# A nanobody against a Bacillota antibiotic biosynthesis monooxygenase

A surface rich in proline, alanine and valine poses an awkward chemical problem. Its small nonpolar side chains offer little to grip, while nearby backbone groups and charged residues need polar partners if a binder displaces their water. The site considered here, on an antibiotic biosynthesis monooxygenase from Bacillota, is such a surface, and the binder is a nanobody. All structures and outcomes are computed rather than measured, with each mutation judged by how a structure predictor rates the interface.

Target sequence: MIRVVATFTLKPGHVQEAVEMVRELVELTRREAGCAAYDLAQSTKDEDVLVVLEAWESQAHLDAHSASAHFTAIVPRLAALCAVPPVVDTFTQLI

Starting nanobody: QVKLQQSGGGLVQPGGSLRLSCAASESISSGSVFGWYRQAPGNQRELVATITGDDYTYYADSVKGRFTISRDNAKNTVYLQMNNLEPGDTAVYYCNLWEFSPSGRSKNYWGQGTQVTVSS

This is the structural model for those sequences.
């Protein structure tokens, strides 16, 4: 299981716009093969920080996700709303 | 490995114009985002403008209507046209490329920075 934490630090006042963009991304991504989880969450410490918490059955499934039409259409535009470039971290699940 | 080479910048009077350029050493995927950031002494680096592979643009409120971001895909180059410059635009300007890779997740590349000084 590959786990992903994608962090989006938005410019102030852009959370609602970002959530609207990501709603379709989440819906389509959850239908992809090998997607075990794909959730948008907001930091309790900083309302302008959003994370996408992901779980993929394999690297190949995650690679296919990154090449998908919904990813390439939405994620660059979400990144353009960020105050700093997004950070994407991946993990091999141990437990 | 992508390298970003910046050019342009310099000293200009208020109301003047400058054009910044940032050339990438390799072809850039359609899912990438170019950005211009700036940092004045004593401040955090702030976003100025971004452009996606499909020409979706975003501008900071402080530069809307004065600055224009554009890209030339044949040259792998992003530009920032800065018009009606104000002393508050004085900063080091950094080009950024945010790129995601199927195997590498995301990668950030930064240019070396160029000084823009707006002074009478």
């Amino acid at each position: 299981m590959i786990r992903v934490v994608a962090t989006f630090t938005l410019k102030p006042g852009h959370v609602q716009e970002a959530v609207e963009m990501v709603r379709e991304l989440v819906e389509l991504t959850r239908r992809e093969a090998g997607c075990a989880a794909y959730d948008l969450a907001q930091s309790t410490k900083d309302e302008d920080v959003l994370v996408v918490l992901e779980a993929w059955e394999s690297q190949a499934h995650l690679d296919a996700h990154s090449a998908s039409a919904h990813f390439t259409a939405i994620v660059p535009r979400l990144a353009a709303l960020c105050a700093v470039p997004p950070v994407v971290d991946t993990f091999t699940q141990l437990i | 490995q992508v390298k970003l080479q910046q050019s342009g910048g310099g000293l200009v009077q208020p109301g003047g114009s400058l054009r910044l350029s940032c050339a990438a050493s390799e072809s850039i995927s359609s899912g990438s985002v170019f950005g211009w950031y700036r940092q004045a002494p004593g401040n955090q680096r702030e976003l100025v403008a971004t452009i996606t592979g499909d020409d979706y643009t975003y501008y900071a409120d402080s530069v809307k209507g004065r600055f224009t971001i554009s890209r030339d895909n044949a040259k792998n180059t992003v530009y920032l046209q800065m018009n009606n410059l104000e002393p508050g635009d004085t900063a080091v300007y950094y080009c950024n490329l945010w790129e995601f890779s199927p195997s590498g997740r995301s990668k950030n590349y930064w240019g070396q920075g160029t000084q823009v000084t707006v002074s009478s």

Residues are numbered sequentially along each chain, not by an antibody scheme. The nanobody's first two binding loops, CDR1 and CDR2, meet the helical stretch around target P76, R77 and A80. CDR3 reaches from target F71 to the loop and strand carrying target P85 and V88. A script chooses the mutations, and each candidate is built on and compared with the current lead, initially the starting nanobody.

## The large side chains of CDR3 and CDR2

The first candidate combines W98Y and F100L and is predicted to impair binding. In the current lead, CDR3's W98 lies against target V75, A79, P85 and P86 and hydrogen-bonds to the backbone of the last, while nanobody F100 meets target F71. The candidate has no reliable pose, so its contacts are unknown. Shrinking both side chains may sacrifice nonpolar coverage, but their effects cannot be separated.

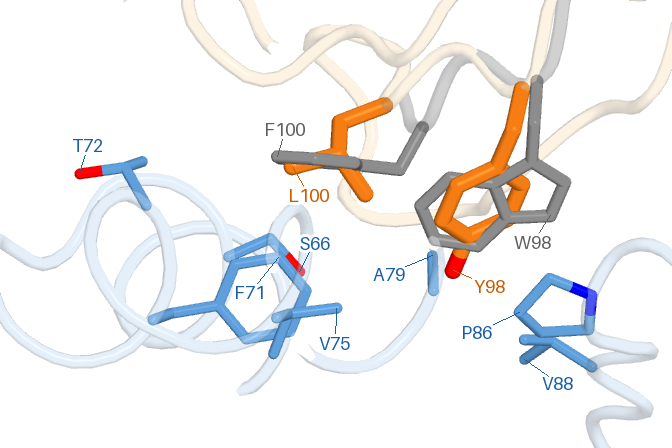
W98Y and F100L near target F71, V75, A79 and P86, with old side chains gray, new ones orange and target residues blue. Here and below, any dashes link polar atoms that lie close in one sampled model; the text follows the consensus of the predictions, so the two can differ.

R105F leaves predicted binding about the same. The CDR3 arginine rests against target L62, V88 and T90, whereas phenylalanine only grazes target T90. Losing that packing at no apparent cost suggests that it contributes little.

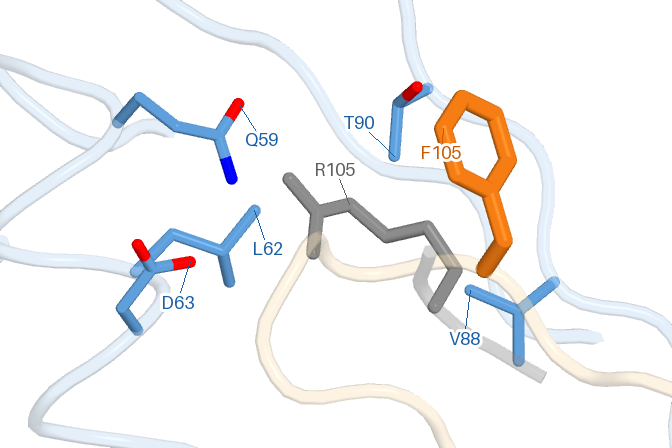
R105F beside target L62, V88 and T90.

With Y56V and Y58H together, the modelled interaction is essentially unchanged. In CDR2, Y56 covers target R77 and A80, while valine hardly reaches the arginine. Nanobody Y58 contacts target K11, H14 and L81, with a hydrogen bond to the histidine; its replacement settles against target A80 and L81. Nanobody R105 also leaves target T90. The contacts do not explain why these losses are tolerated.

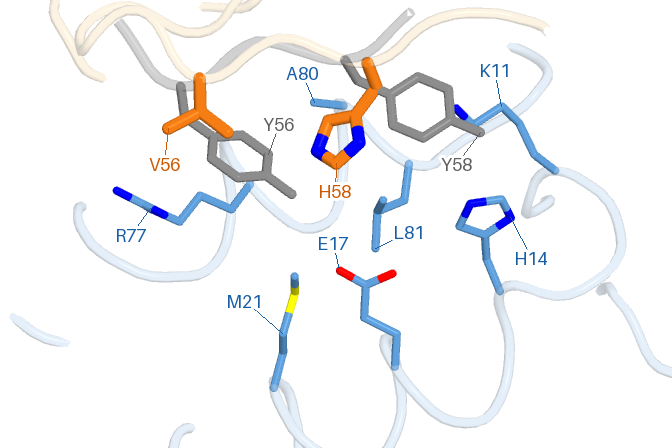
Y56V and Y58H with target K11, H14, R77, A80 and L81.

Pairing Y56F with S106P is expected neither to help nor to hurt. Phenylalanine keeps the tyrosine's contacts with target R77 and A80, suggesting that the hydroxyl is dispensable. In CDR3, proline touches target V88 as serine does, although nanobody R105 again loses target T90.

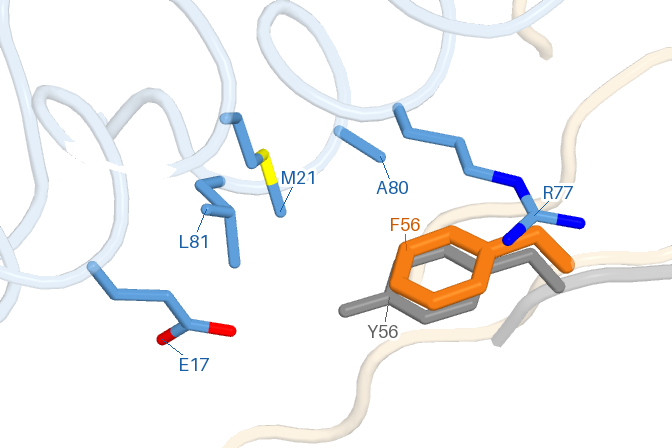
Y56F alongside target R77, A80 and L81.

The candidate carrying T52S and Y56H is inferior by the score. In CDR2, T52 normally sits against target P76 and R77, and Y56 against target R77 and A80. Removing a methyl group and substituting a smaller, more polar ring could weaken this packing, but the candidate cannot be placed confidently and neither mutation is tested alone.

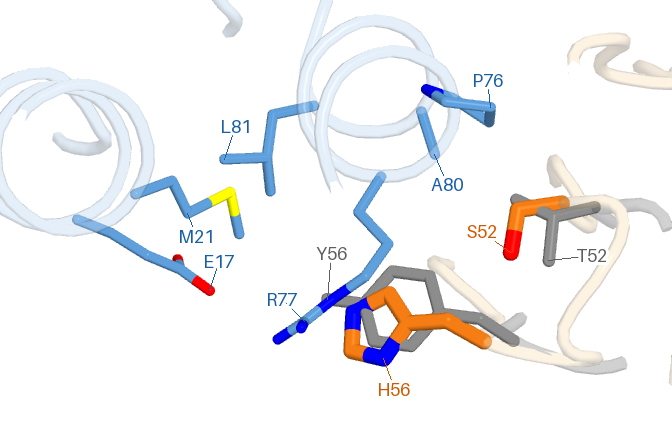
T52S and Y56H near target P76, R77 and A80.

S103D makes little difference to predicted binding. The CDR3 serine only brushes target Q59 and D63, and with aspartate this position forms a backbone hydrogen bond to target Q59. A new hydrogen bond need not bring a net gain, since it often replaces one to water.

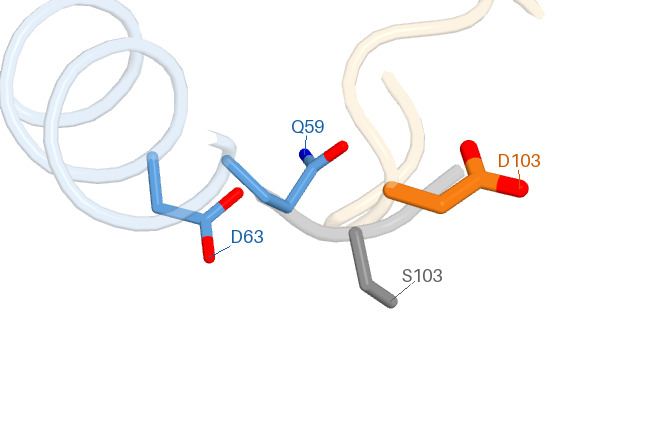
S103D with target Q59 and D63.

After F100S, the modelled complex is about as stable as before. Serine still contacts target F71, as the phenylalanine does. An aromatic ring therefore seems unnecessary at this CDR3 position, at least in the starting nanobody.

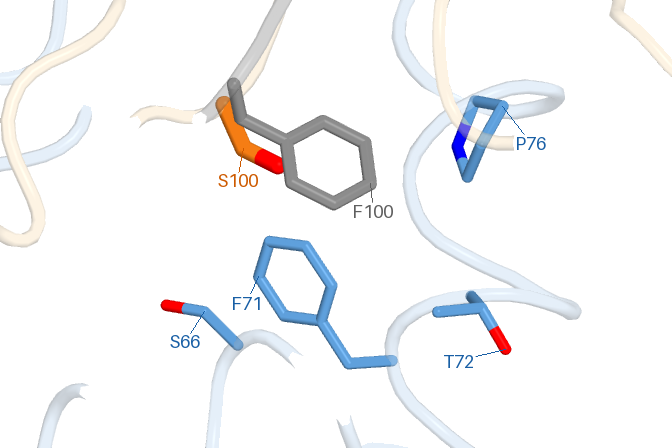
F100S beside target F71, T72 and P76.

## CDR2 and CDR1 along the helical surface

T52R is predicted to destabilize the complex greatly. Threonine fits against target P76 and R77, whereas the arginine variant yields no trustworthy pose. A plausible inference is that a long, positive side chain crowds the helix and repels target R77. The starting nanobody is still the current lead.

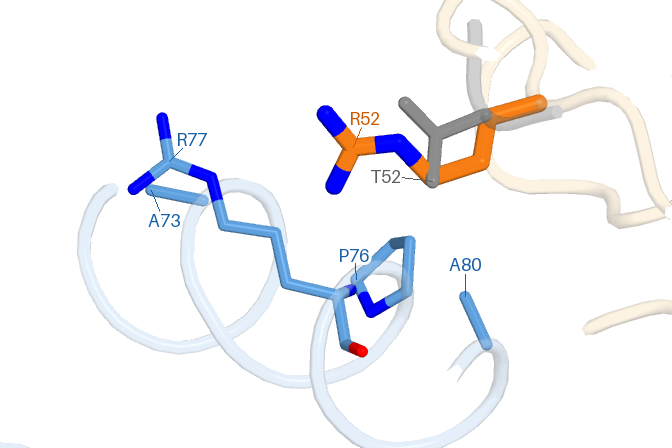
T52R near target A73, P76, R77 and A80.

Y56F with Y58N is predicted to improve binding greatly, and both mutations enter the current lead. Nanobody F56 keeps target R77 and A80 and adds target L81. At nanobody position 58, asparagine gives up tyrosine's contact with target H14, retains target L81, and hydrogen-bonds to target K11 and the backbone of target A80. Elsewhere, nanobody W98 loses target V75, and nanobody R105 loses target T90.

A short amide can both donate and accept hydrogen bonds, which may suit the space between a lysine and a backbone carbonyl. Because Y56F also appears in an earlier neutral pair, it is tempting to credit N58Y, but no candidate isolates it and the two may cooperate.

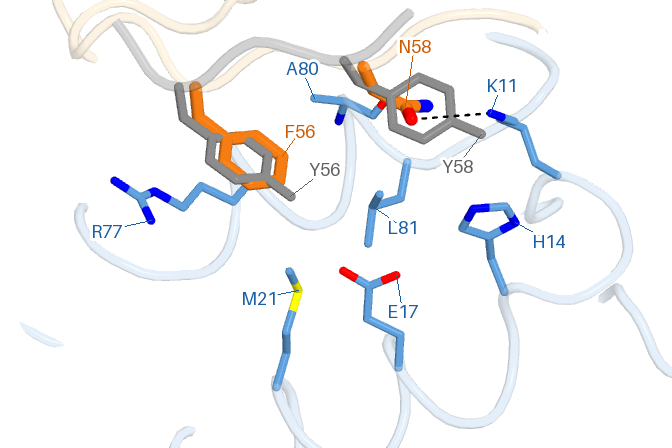
Y56F and Y58N among target K11, H14, R77, A80 and L81.

With G31I, the modelled interaction gets stronger, and this mutation is carried forward too. The CDR1 glycine scarcely touches target P76, while isoleucine packs against both target T72 and P76. The gain probably comes from covering nonpolar surface on the threonine and proline that glycine cannot reach.

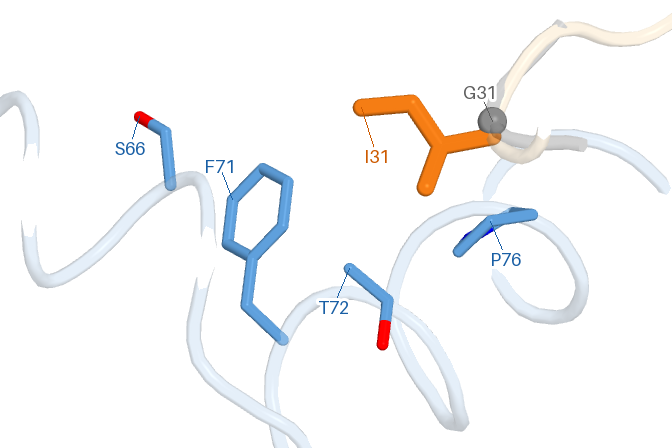
G31I beside target F71, T72 and P76.

## CDR3 and the target strand

S101F is expected to hurt binding. The CDR3 serine has no persistent target contact, and phenylalanine merely skims target S66. Nanobody P102 gains a backbone hydrogen bond to that same residue, and nanobody K64 moves away from the like-charged target K11. However, nanobody S106 loses the hydrogen bonds that it makes to the backbone of target V88 in the current lead. The bulky ring may shift the loop, costing more at the strand than it gains elsewhere.

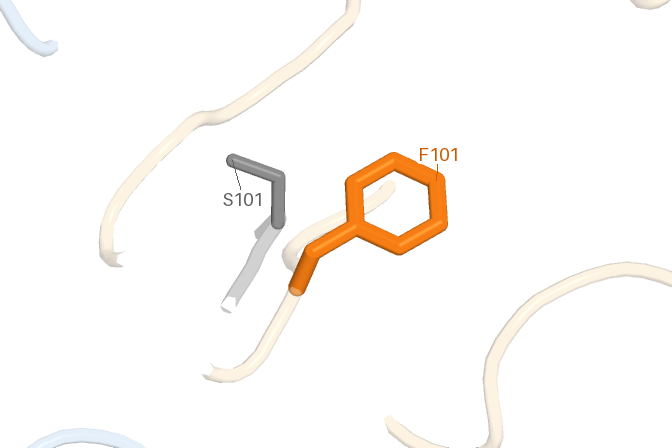
S101F, with no target residue close enough to be drawn.

By the score, S106L is inferior to the current lead. Serine hydrogen-bonds to the backbone of target V88 through both its own backbone and its side chain. Leucine keeps only the packing, and nanobody N108 loses target P85 while nanobody W98 regains target V75. The missing hydrogen bonds are a likely cause. The earlier tolerance of S106P fits this reading, because the starting model has no such bonds to lose.

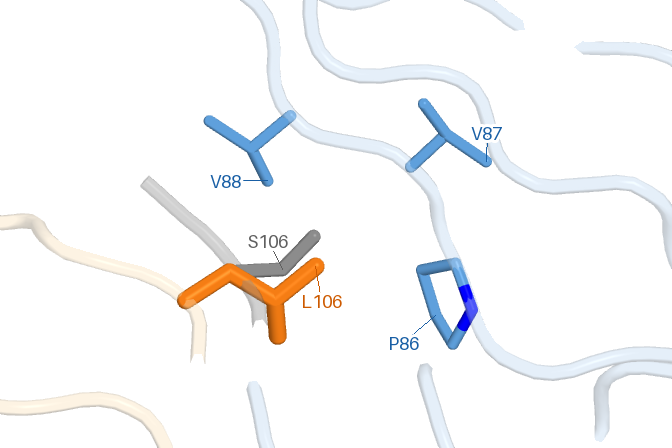
S106L next to target P86, V87 and V88.

## Around the target's helical surface and adjoining loop

V33M makes the modelled interaction much weaker. In the current lead, this CDR1 valine sits on target P76 and A80; methionine contacts target A79 and A80 instead. Both side chains are nonpolar, so shape is the likelier issue, with the longer one apparently unable to reproduce valine's fit against the proline.

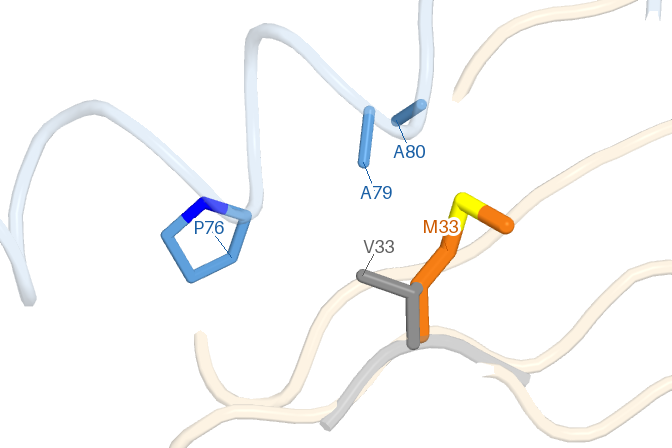
V33M with target P76, A79 and A80.

Together, N58Y and F100V are predicted to impair binding. The restored tyrosine recovers its hydrogen bond to target H14 but lacks asparagine's bonds to target K11 and A80. Valine keeps target F71 but loses target V88, which nanobody F100 reaches in the current lead. Nanobody K64 also draws away from target K11. The result is consistent with a useful role for the asparagine, although F100V may share the responsibility.

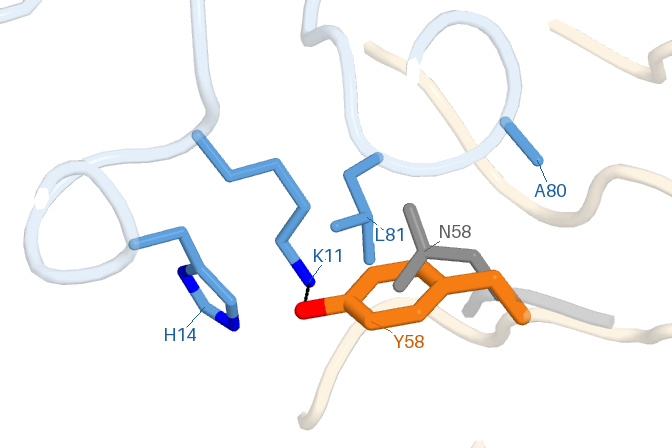
N58Y near target K11, H14, A80 and L81.

The combination of T52I and G104I is far inferior by the score. Nanobody I52 still meets target P76 and R77, while I104 in CDR3 loses glycine's faint contact with target V88 and T90. Along the helix, nanobody I31 loses target P76, nanobody V33 loses target A80, and nanobody T50 loses its hydrogen bond to that alanine's backbone. Meanwhile, nanobody N96, W98 and N108 gain contacts with target P85, V75 and P86, respectively. This suggests a costly shift of the binder, which either mutation could cause.

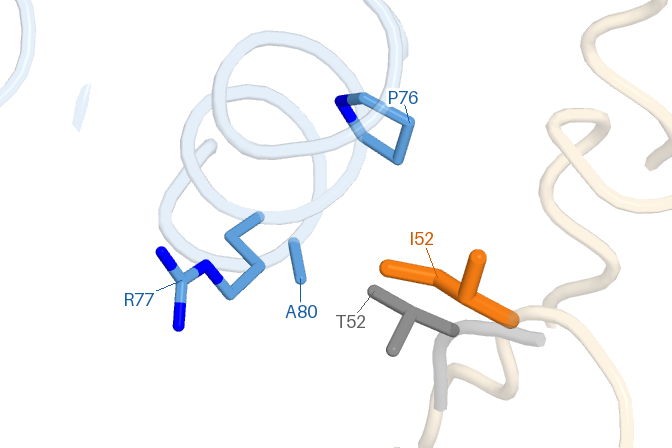
T52I beside target P76, R77 and A80.

N96G is expected to hurt binding severely. The asparagine, at the base of CDR3, only lightly touches target P85, and glycine makes no lasting contact. Nanobody W98 regains target V75, but nanobody S106 loses its hydrogen bonds to target V88. The asparagine may support the loop's shape in a way that flexible glycine cannot.

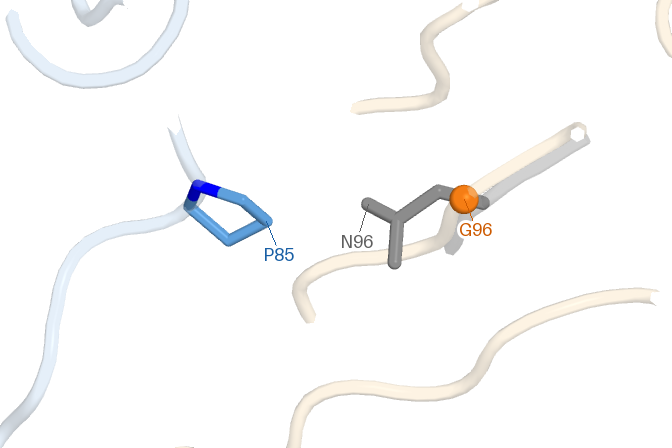
N96G near target P85.

F56M is predicted to destabilize the complex. The CDR2 phenylalanine spans target R77, A80 and L81, whereas methionine finds no steady partner. Nanobody T52 also loses target R77, and nanobody N58 loses target L81. A rigid ring probably organizes this patch better than a flexible chain. That preference may depend on its neighbors, since valine is tolerated here alongside nanobody H58.

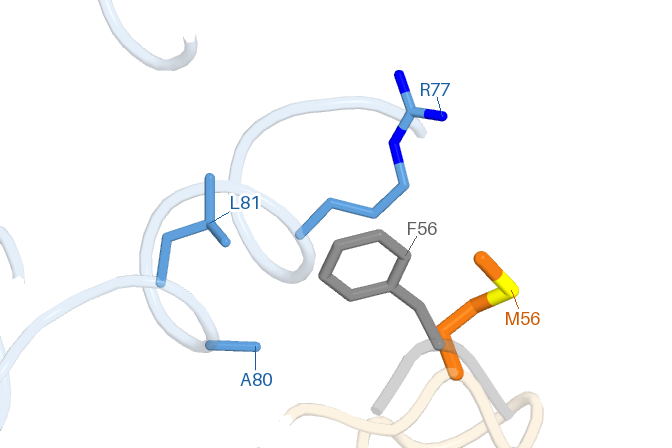
F56M with target R77, A80 and L81.

With I31Y and T50F, the modelled interaction becomes far weaker. In the current lead, I31 covers target T72 and P76, while nanobody T50 touches target A80 and hydrogen-bonds to its backbone. Phenylalanine cannot make that side-chain bond, and either ring could crowd the helix. Without a dependable pose or separate tests, the cause remains uncertain.

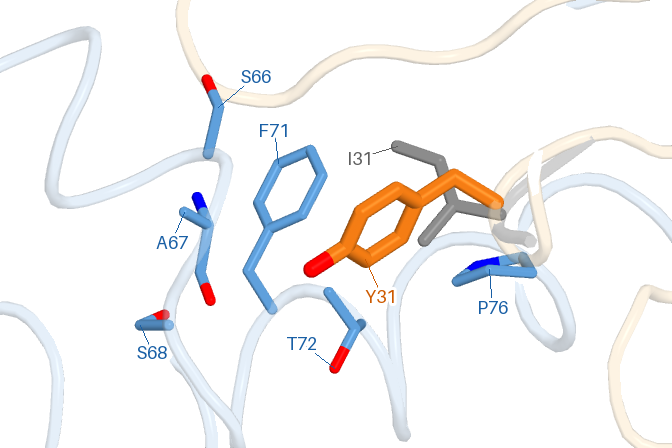
I31Y near target F71, T72 and P76, with the variant laid onto the earlier design's pose.

## The interface as a whole

The best design overall carries G31I, Y56F and Y58N. It is predicted to bind far better than the starting nanobody, and its interface is modelled with confidence.

Final nanobody: QVKLQQSGGGLVQPGGSLRLSCAASESISSISVFGWYRQAPGNQRELVATITGDDFTNYADSVKGRFTISRDNAKNTVYLQMNNLEPGDTAVYYCNLWEFSPSGRSKNYWGQGTQVTVSS

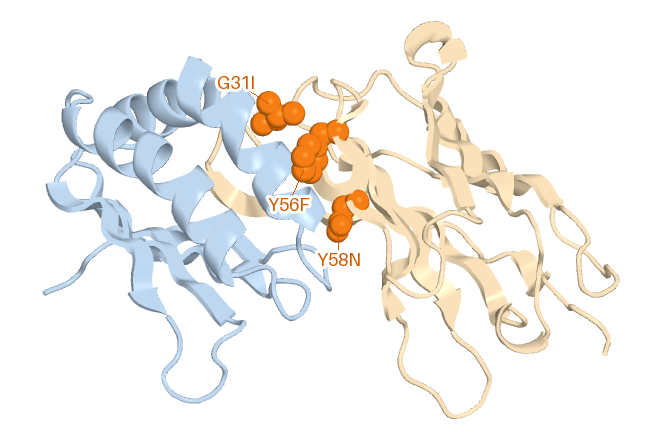
The whole final complex, with the target pale blue, the nanobody pale orange and the side chains introduced by G31I, Y56F and Y58N as orange spheres.

Along the target's helical surface, the predictions favor closely fitted side chains: a branched nonpolar residue at nanobody position 31, compact valine at 33, and threonines at 50 and 52. They also favor phenylalanine at nanobody position 56 paired with asparagine at 58, whose amide links target K11 to the backbone of target A80. Nanobody D54 supplies a salt bridge to target R77, although its importance is untested.

On the adjoining loop and strand, the favored design surrounds target P85 with nanobody Y37, W98, N108 and W110, none of which is tested alone. It keeps asparagine at nanobody position 96, apparently to support CDR3, and serine at 106 to hydrogen-bond with the backbone of target V88. Nanobody positions 100, 103 and 105 look more permissive, at least in the starting sequence.

The predictions argue against arginine at nanobody position 52, methionine at 33 or 56, glycine at 96, phenylalanine at 101 and leucine at 106. They favor added nonpolar surface where it fits against the target and preserves the hydrogen bonds to the target's backbone.